Minibinder design against a YCII-related domain-containing protein

The surface that the binder covered was a mostly helical patch on a YCII-related domain-containing protein from core chlorophytes. It included a short glycine-proline loop between helical segments, with a second loop nearby. The binder was a helical minibinder of 88 residues.

Target sequence: MASAAAAPPPTKYFLLEYKYVPDILEKRGPFRAAHIEGAKKQAEAGKMVLGGAFGESPEGALFVFRDTTAEEVEKFVQADPYVQNGLVPSWKIKPYAVVVGPHA

Starting binder sequence: GLEEFKKKVPKFSLEAAVGYFADGILDLRYSISEKIRKAAVERINVLIEYAKDRPELRRRLLAYAKKMLREAGPEKGAFAIPFIRELQ

The predicted pose of the binder on its target:
Amino acid sequence: MASAAAAPPPTKYFLLEYKYVPDILEKRGPFRAAHIEGAKKQAEAGKMVLGGAFGESPEGALFVFRDTTAEEVEKFVQADPYVQNGLVPSWKIKPYAVVVGPHA
Amino acid sequence: GLEEFKKKVPKFSLEAAVGYFADGILDLRYSISEKIRKAAVERINVLIEYAKDRPELRRRLLAYAKKMLREAGPEKGAFAIPFIRELQ
């Protein structure tokens, strides 16, 4: 009796959301280039499919990681000069199911 | 604002000045806010003027502006060309 072949597990995605300090524009200057280079390295490794700031001030950042683990996203957070220098008072890491779009 | 920034610039370390320049260039590349982009041009120009008689700072700013042009490409990075010319 043939058994059904197991489907491959879906690619794991994570949302990382930062909340910025209200005076981020005044404080980020010394750290912003290194912060963006860190995100670019994740994108070049295929681990980040979208990263950007939201809100007009901006209020925070949203990053979509792929093919990774929560532990690896946490390492990114802890290495981020924004986090290390107190510009991100809180962040959230959540598993993320992709349903539509080019990465579905 | 801008006058407060001008007063702070002489107090910046080399690394801080490079950081604020890079921040302005990144605003011109990525910010969705016209207000933020306009302020970035103003701050970039203050730093370029400050760098004109400080060869190591000038070299570092020029390197960053060239890096932006190279990485963003000729269409998206063209905004950096006038700053490169001023720093050369």

All structures and outcomes here came from computed predictions, not from measurement.

In the starting model, binder helix 2 made most of the contacts. Its Y20 lay against target G29 and P30 and hydrogen-bonded to the backbone of target E26. Binder D23 and D27 formed salt bridges with target R28 and R32, and binder L26 rested against target R32, A33 and I36. On helix 3, the binder's own I36 met target L25. On helix 4, binder K67 paired with target E37, while binder E71 paired with target K40 and sat near the like charge of E37.

A script chose the substitutions and applied them to the current lead, meaning the best design so far, which at first was the starting sequence. Substitutions always refer to binder residues.

When L26E and D27K were introduced, predicted binding became much looser. The binder could not be placed on the target with confidence. A carboxylate had replaced the leucine lying against target A33 and I36, and a positive lysine had replaced the aspartate paired with target R28 and R32. Lost nonpolar contact and charge repulsion were both plausible causes, and this design could not separate them.

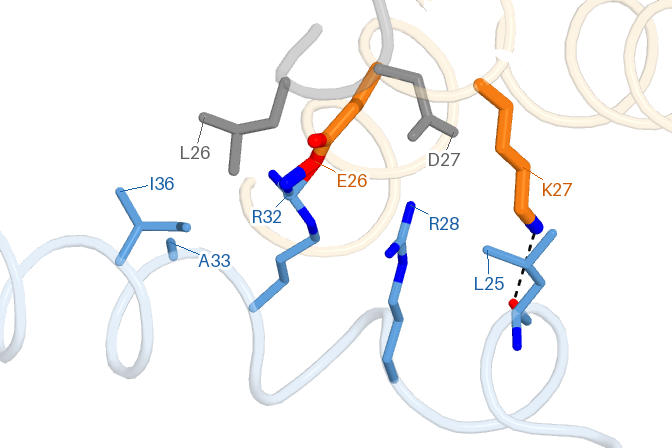
Binder L26E and D27K near target L25, R28, R32, A33 and I36, with old side chains in gray, new ones in orange and target residues in blue. These views use one predicted model apiece and draw its polar contacts as dashes; the discussion ignores those that don't recur across predictions.

The complex with the binder bearing L26V and E71K was predicted to be far looser than with the current lead. Again, no reliable arrangement emerged. The shorter valine may have reached less well toward target R32, A33 and I36, and it also suits a helix less than leucine does. On helix 4, lysine removed the negative partner of target K40. Either change could have contributed.

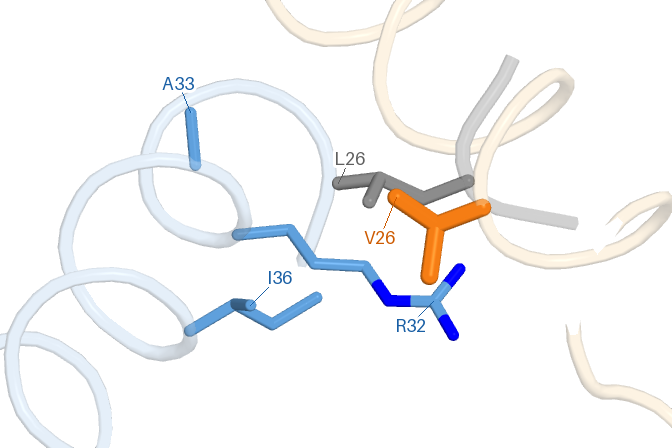
Binder L26V beside target R32, A33 and I36.

The predicted effect of Y20W on binding was strongly favorable, and this design became the current lead. Tryptophan gave up the tyrosine's hydrogen bond to the target E26 backbone, but it kept the contacts with target G29 and P30 and spread onto target E26 and K27. Glycine leaves the backbone exposed and proline offers a nonpolar ring, so the broad indole probably gained more by covering this surface than was lost with the hydroxyl.

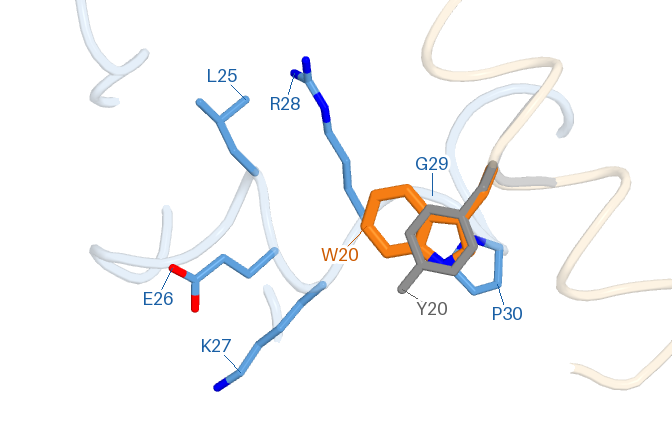
Binder Y20W with the target stretch from L25 to P30.

With D23S, computed affinity diminished versus the current lead. Serine stayed against target G29, touched target R32 and kept the backbone hydrogen bond to it, while binder L26 picked up contact with target A33. The aspartate's salt bridges with target R28 and R32 were gone, however. Serine was probably too short to engage the polar ends of those arginines.

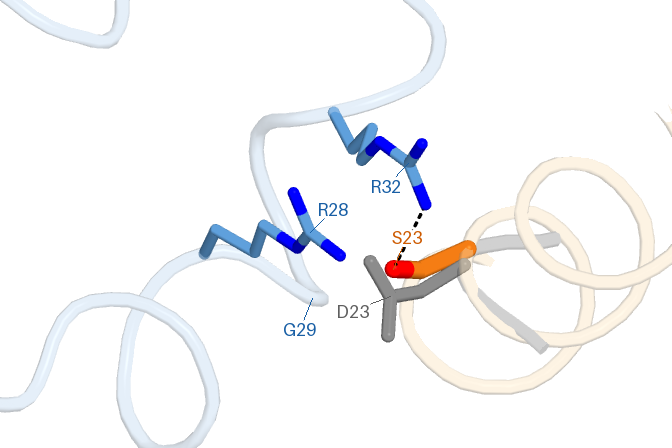
Binder D23S beside target R28, G29 and R32.

For D27R with K67F, the predicted change in binding was a large decrease. The model offered no dependable bound structure. In the current lead, binder D27 had paired with target R28 and R32, and binder K67 with target E37. Arginine would face like charges and phenylalanine could not form a salt bridge, so charge matching may have suffered on both helix 2 and helix 4.

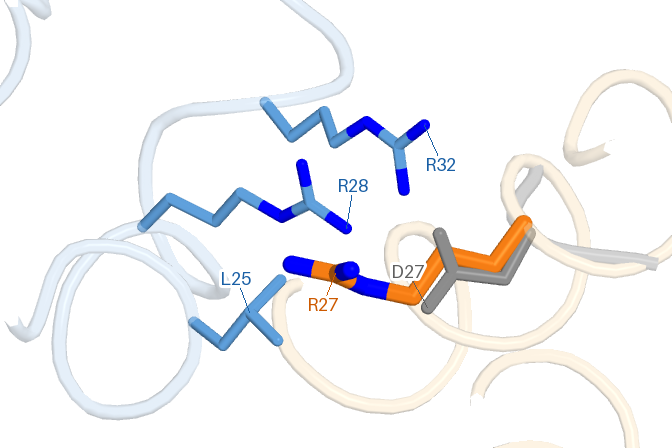
Binder D27R, laid onto the earlier design's pose, near target L25, R28 and R32.

Introducing W20Y and D27Y gave much looser predicted binding. The binder's position was left uncertain. Position 20 had returned to the smaller ring that had fared worse earlier, while position 27 had traded the carboxylate facing target R28 and R32 for a bulky neutral group. Both changes probably cost something, although their shares were unknown.

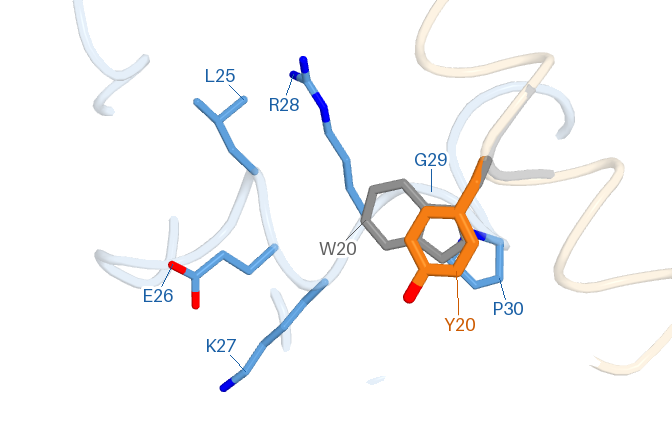
Binder W20Y, laid onto the earlier design's pose, with target L25 through P30.

The complex carrying L26I was expected to be about as tight as that of the current lead, so the substitution was not kept. Isoleucine lay against target R32 and I36 just as leucine had, and binder D23 added some side contact with target R32. This suggested that the position tolerated different branching in a nonpolar side chain of the same size.

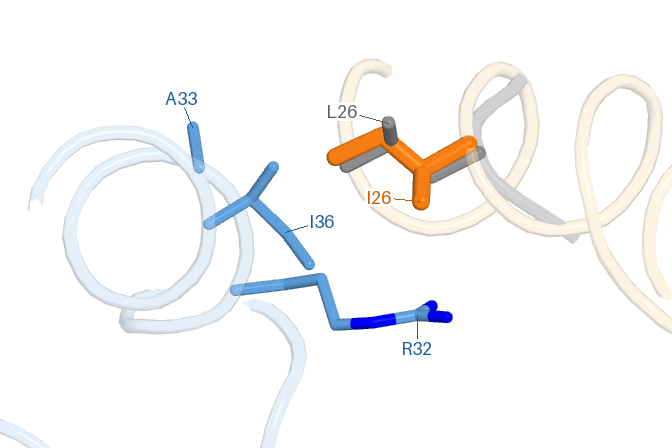
Binder L26I beside target R32, A33 and I36.

The modelled effect of A22R with Y30F, both on helix 2, was strongly unfavorable. Binder A22 had only grazed target A33, whereas arginine settled against it, as did binder L26. Binder Y30 had made faint contact with target K40, which phenylalanine did not maintain. These small shifts did not explain so large a drop, but they showed that added contact need not mean a better design.

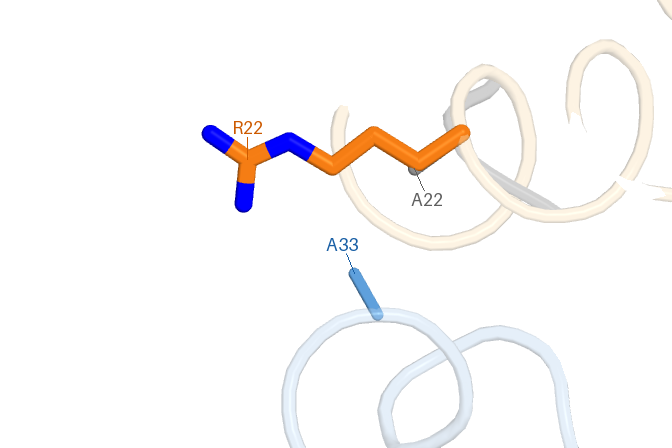
Binder A22R next to target A33.

With D27M, predicted affinity fell far below that of the current lead. No trustworthy placement of the binder was found. Methionine is flexible and uncharged, and it could not replace the aspartate's salt bridges with target R28 and R32. Because it came alone, this substitution isolated the importance of binder D27, most likely as a negative partner for the arginines.

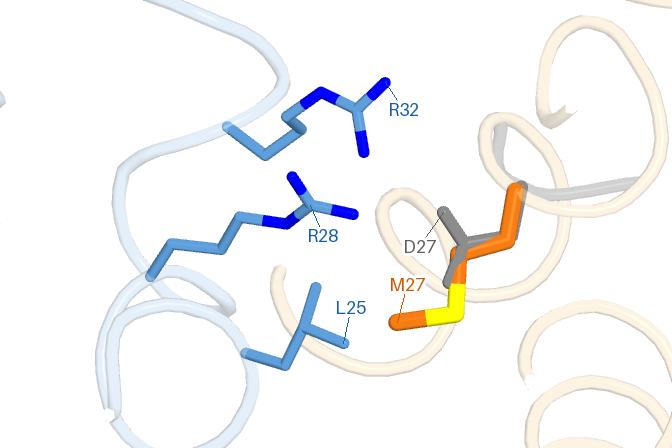
Binder D27M near target L25, R28 and R32.

For F12W with D23N, the computed change in binding was an increase, and both were carried into the new current lead. Binder position 12, in a loop, had no lasting target contact with either ring. At position 23, asparagine replaced the salt bridges to target R28 and R32 with hydrogen bonds, keeping the contact with target G29 and the backbone hydrogen bond to R32. Binder L26 also gained contact with target A33. A neutral amide may have satisfied the arginines at a lower cost of shedding water, with binder D27 still supplying charge, but the gain could not be assigned to either substitution alone.

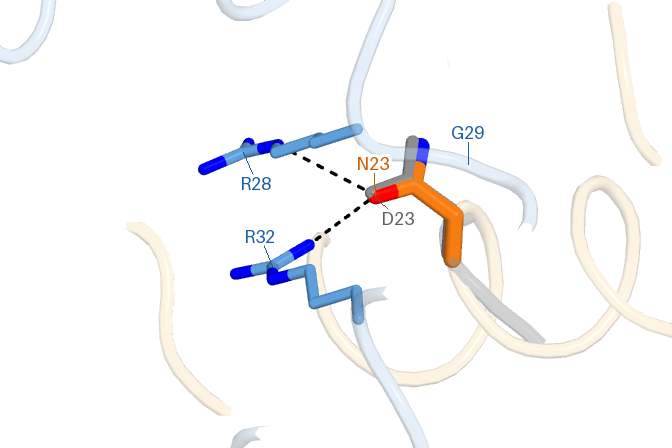
Binder D23N beside target R28, G29 and R32.

When R29I on helix 2 and R70E on helix 4 were introduced, predicted binding loosened. Neither position engaged the target consistently before or after, and binder Y30 even gained contact with target I36, so the contacts did not account for the result. The loss of positive charge might have disturbed interactions within the binder.

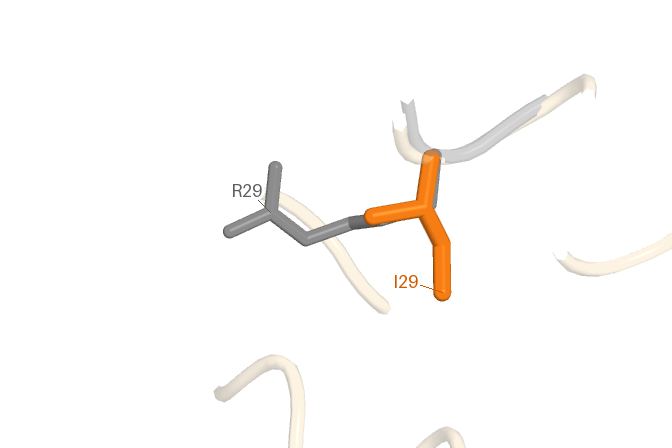
Binder R29I, with no target residue close enough to be drawn.

The complex with the binder bearing G1S was predicted to differ little from that of the current lead, which stayed in place. This residue sat in a loop at the binder's amino terminus, where neither glycine nor serine held any regular contact with the target.

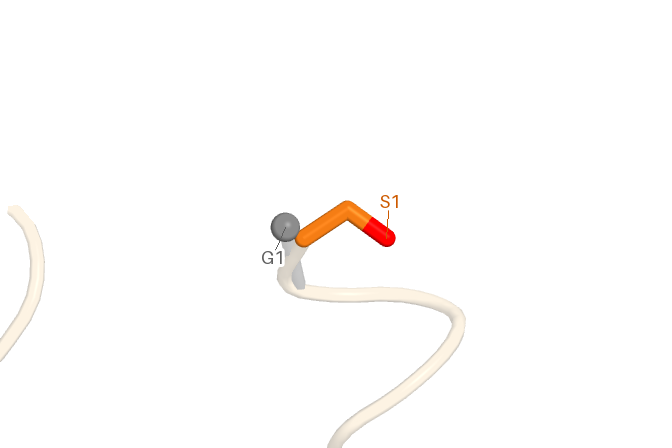
Binder G1S, with no target residue near enough to appear.

The computed effect of W20Y with N23D was strongly unfavorable. Tyrosine regained its hydrogen bond to the target E26 backbone but no longer lay across target E26 and K27. Aspartate restored the salt bridges with target R28 and R32, and binder L26 lost touch with target A33. Reversing these earlier substitutions supported the inference that broad aromatic coverage was worth more here than the recovered polar interactions.

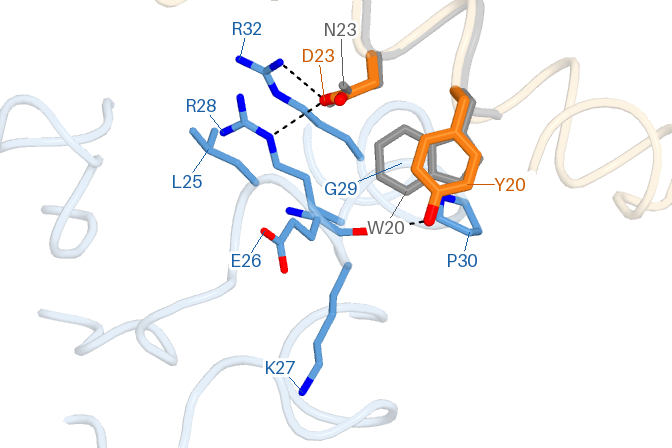
Binder W20Y and N23D with target L25 through P30 and R32.

With W20R, modelled affinity diminished sharply versus the current lead. The prediction no longer settled on a convincing complex. Tryptophan had covered target E26, K27, G29 and P30, and a flexible, charged arginine was probably a poor substitute for its rigid face, especially near the positive target K27 and R28. A large side chain alone was evidently not enough.

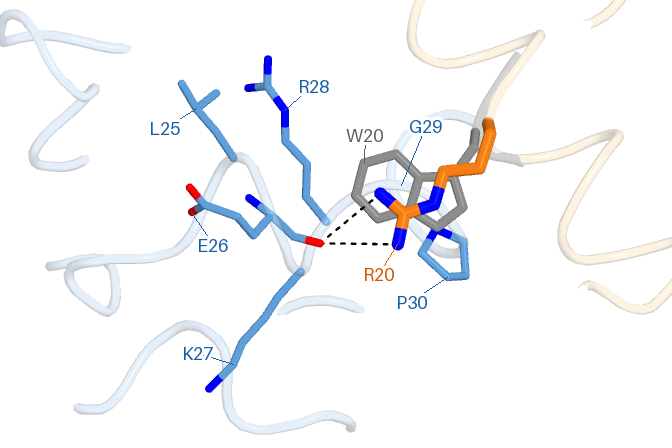
Binder W20R with the target stretch from L25 to P30.

For N23S, the predicted change in binding was a decrease. Serine touched target G29 and R32 and preserved the backbone hydrogen bond, but the amide's hydrogen bonds to target R28 and R32 disappeared. Serine had now fallen short of both aspartate and asparagine, suggesting that position 23 needed a polar group long enough to reach the arginines, whether charged or not.

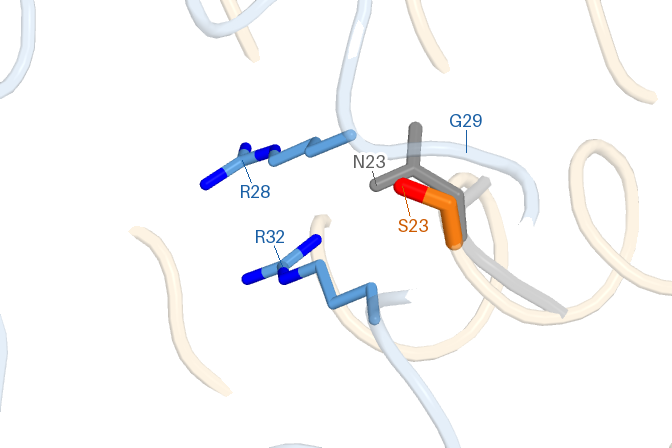
Binder N23S beside target R28, G29 and R32.

Introducing K8R and R43K left predicted binding about steady, and neither was kept. On helix 1, binder K8 had only brushed target E26, whereas arginine formed a salt bridge with it. On helix 3, binder R43 had held a salt bridge to that same glutamate, which lysine lost. Binder Y30 also came against target I36. The glutamate had in effect changed partners, so gain and loss may have cancelled.

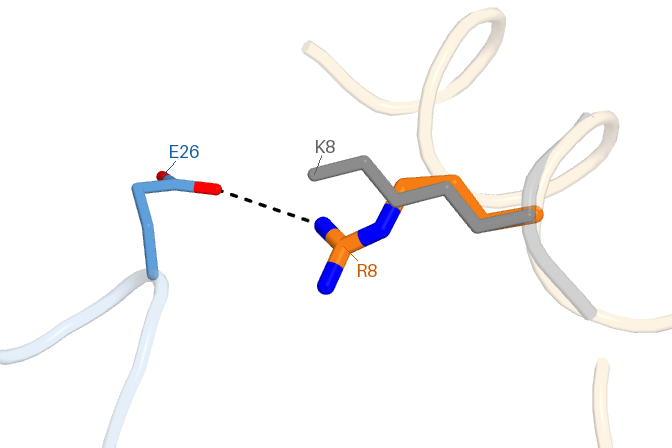
Binder K8R next to target E26.

The complex carrying G19T and Y64F was expected to be far looser than that of the current lead. Binder G19, on helix 2, had lightly touched target G29 and P30. Threonine sat directly against G29, and the neighboring binder W20 lost its contacts with target E26, K27 and G29. On helix 4, phenylalanine lost the tyrosine's marginal contact with target A33. Added bulk at position 19 may have pushed the tryptophan off its site, although a contribution from Y64F could not be excluded.

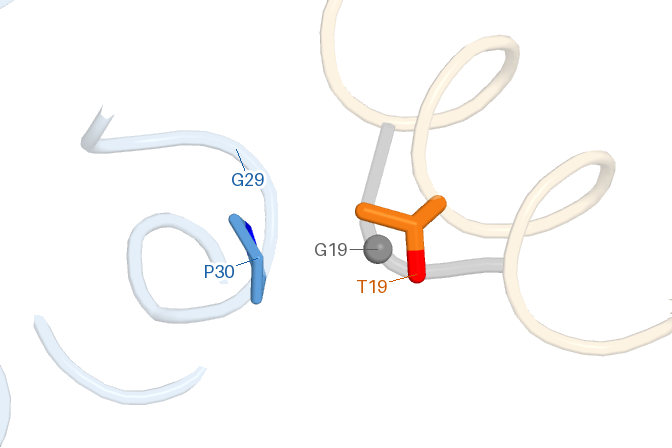
Binder G19T beside target G29 and P30.

The predicted effect of A16D with N45K was favorable, and this design became the current lead. On helix 2, alanine had made no persistent target contact, and aspartate only just reached target P30. Position 45, on helix 3, had no stable contact with either side chain. The contacts explained little of the gain. Aspartate near the start of a helix can stabilize it, and lysine favors helices more than asparagine does, so an effect on the binder's own fold was possible.

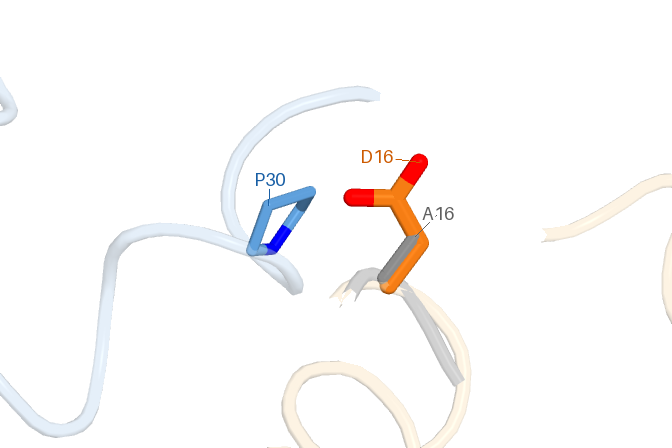
Binder A16D next to target P30.

With Y30H and E71R, computed affinity dropped far below that of the current lead. Histidine lost the tyrosine's slight contact with target K40. At binder position 71, glutamate had paired with target K40 while lying near target E37, and arginine reversed this, pairing with E37 and bringing a like charge near K40. Pairing with K40 may have mattered more, since binder K67 already served E37, but the two substitutions were not tested separately.

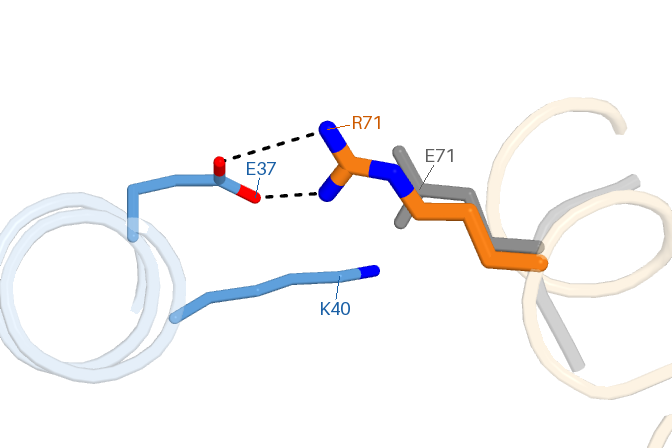
Binder E71R with target E37 and K40.

The best design overall carried F12W, A16D, Y20W, D23N and N45K. It was predicted to bind far better than the starting design, and its interface was modelled with confidence.

Final binder sequence: GLEEFKKKVPKWSLEDAVGWFANGILDLRYSISEKIRKAAVERIKVLIEYAKDRPELRRRLLAYAKKMLREAGPEKGAFAIPFIRELQ

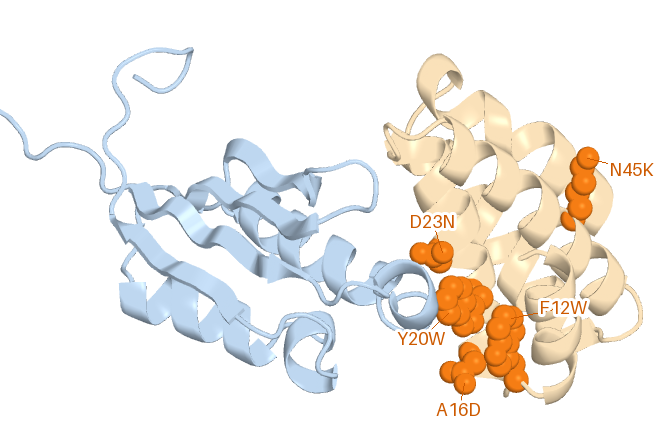
The whole final complex, with the target in pale blue, the binder in pale orange and the side chains that differ from the start as orange spheres.

The predictions favored an interface carried by binder helix 2. Position 20 did best with tryptophan spread over target E26, K27, G29 and P30, the only gain traced to a single substitution. Facing target R28 and R32, the favored side chains were a negative aspartate at position 27 and a polar group with enough reach at position 23, where the best design had asparagine. Position 26 suited a medium-sized nonpolar residue, leucine or isoleucine, against target R32 and I36. Around this core, the best design kept nonpolar binder I36 against target L25, positive binder K67 opposite target E37, and negative binder E71 opposite target K40, although none of these was varied alone.

The predictions argued against replacing binder D27, shortening position 23 to serine, or exchanging binder W20 for tyrosine or arginine. With less certainty, because the evidence came from paired substitutions, they also disfavored added bulk at binder G19 or A22, glutamate or valine at position 26, replacement of binder Y30, and a positive charge at position 71.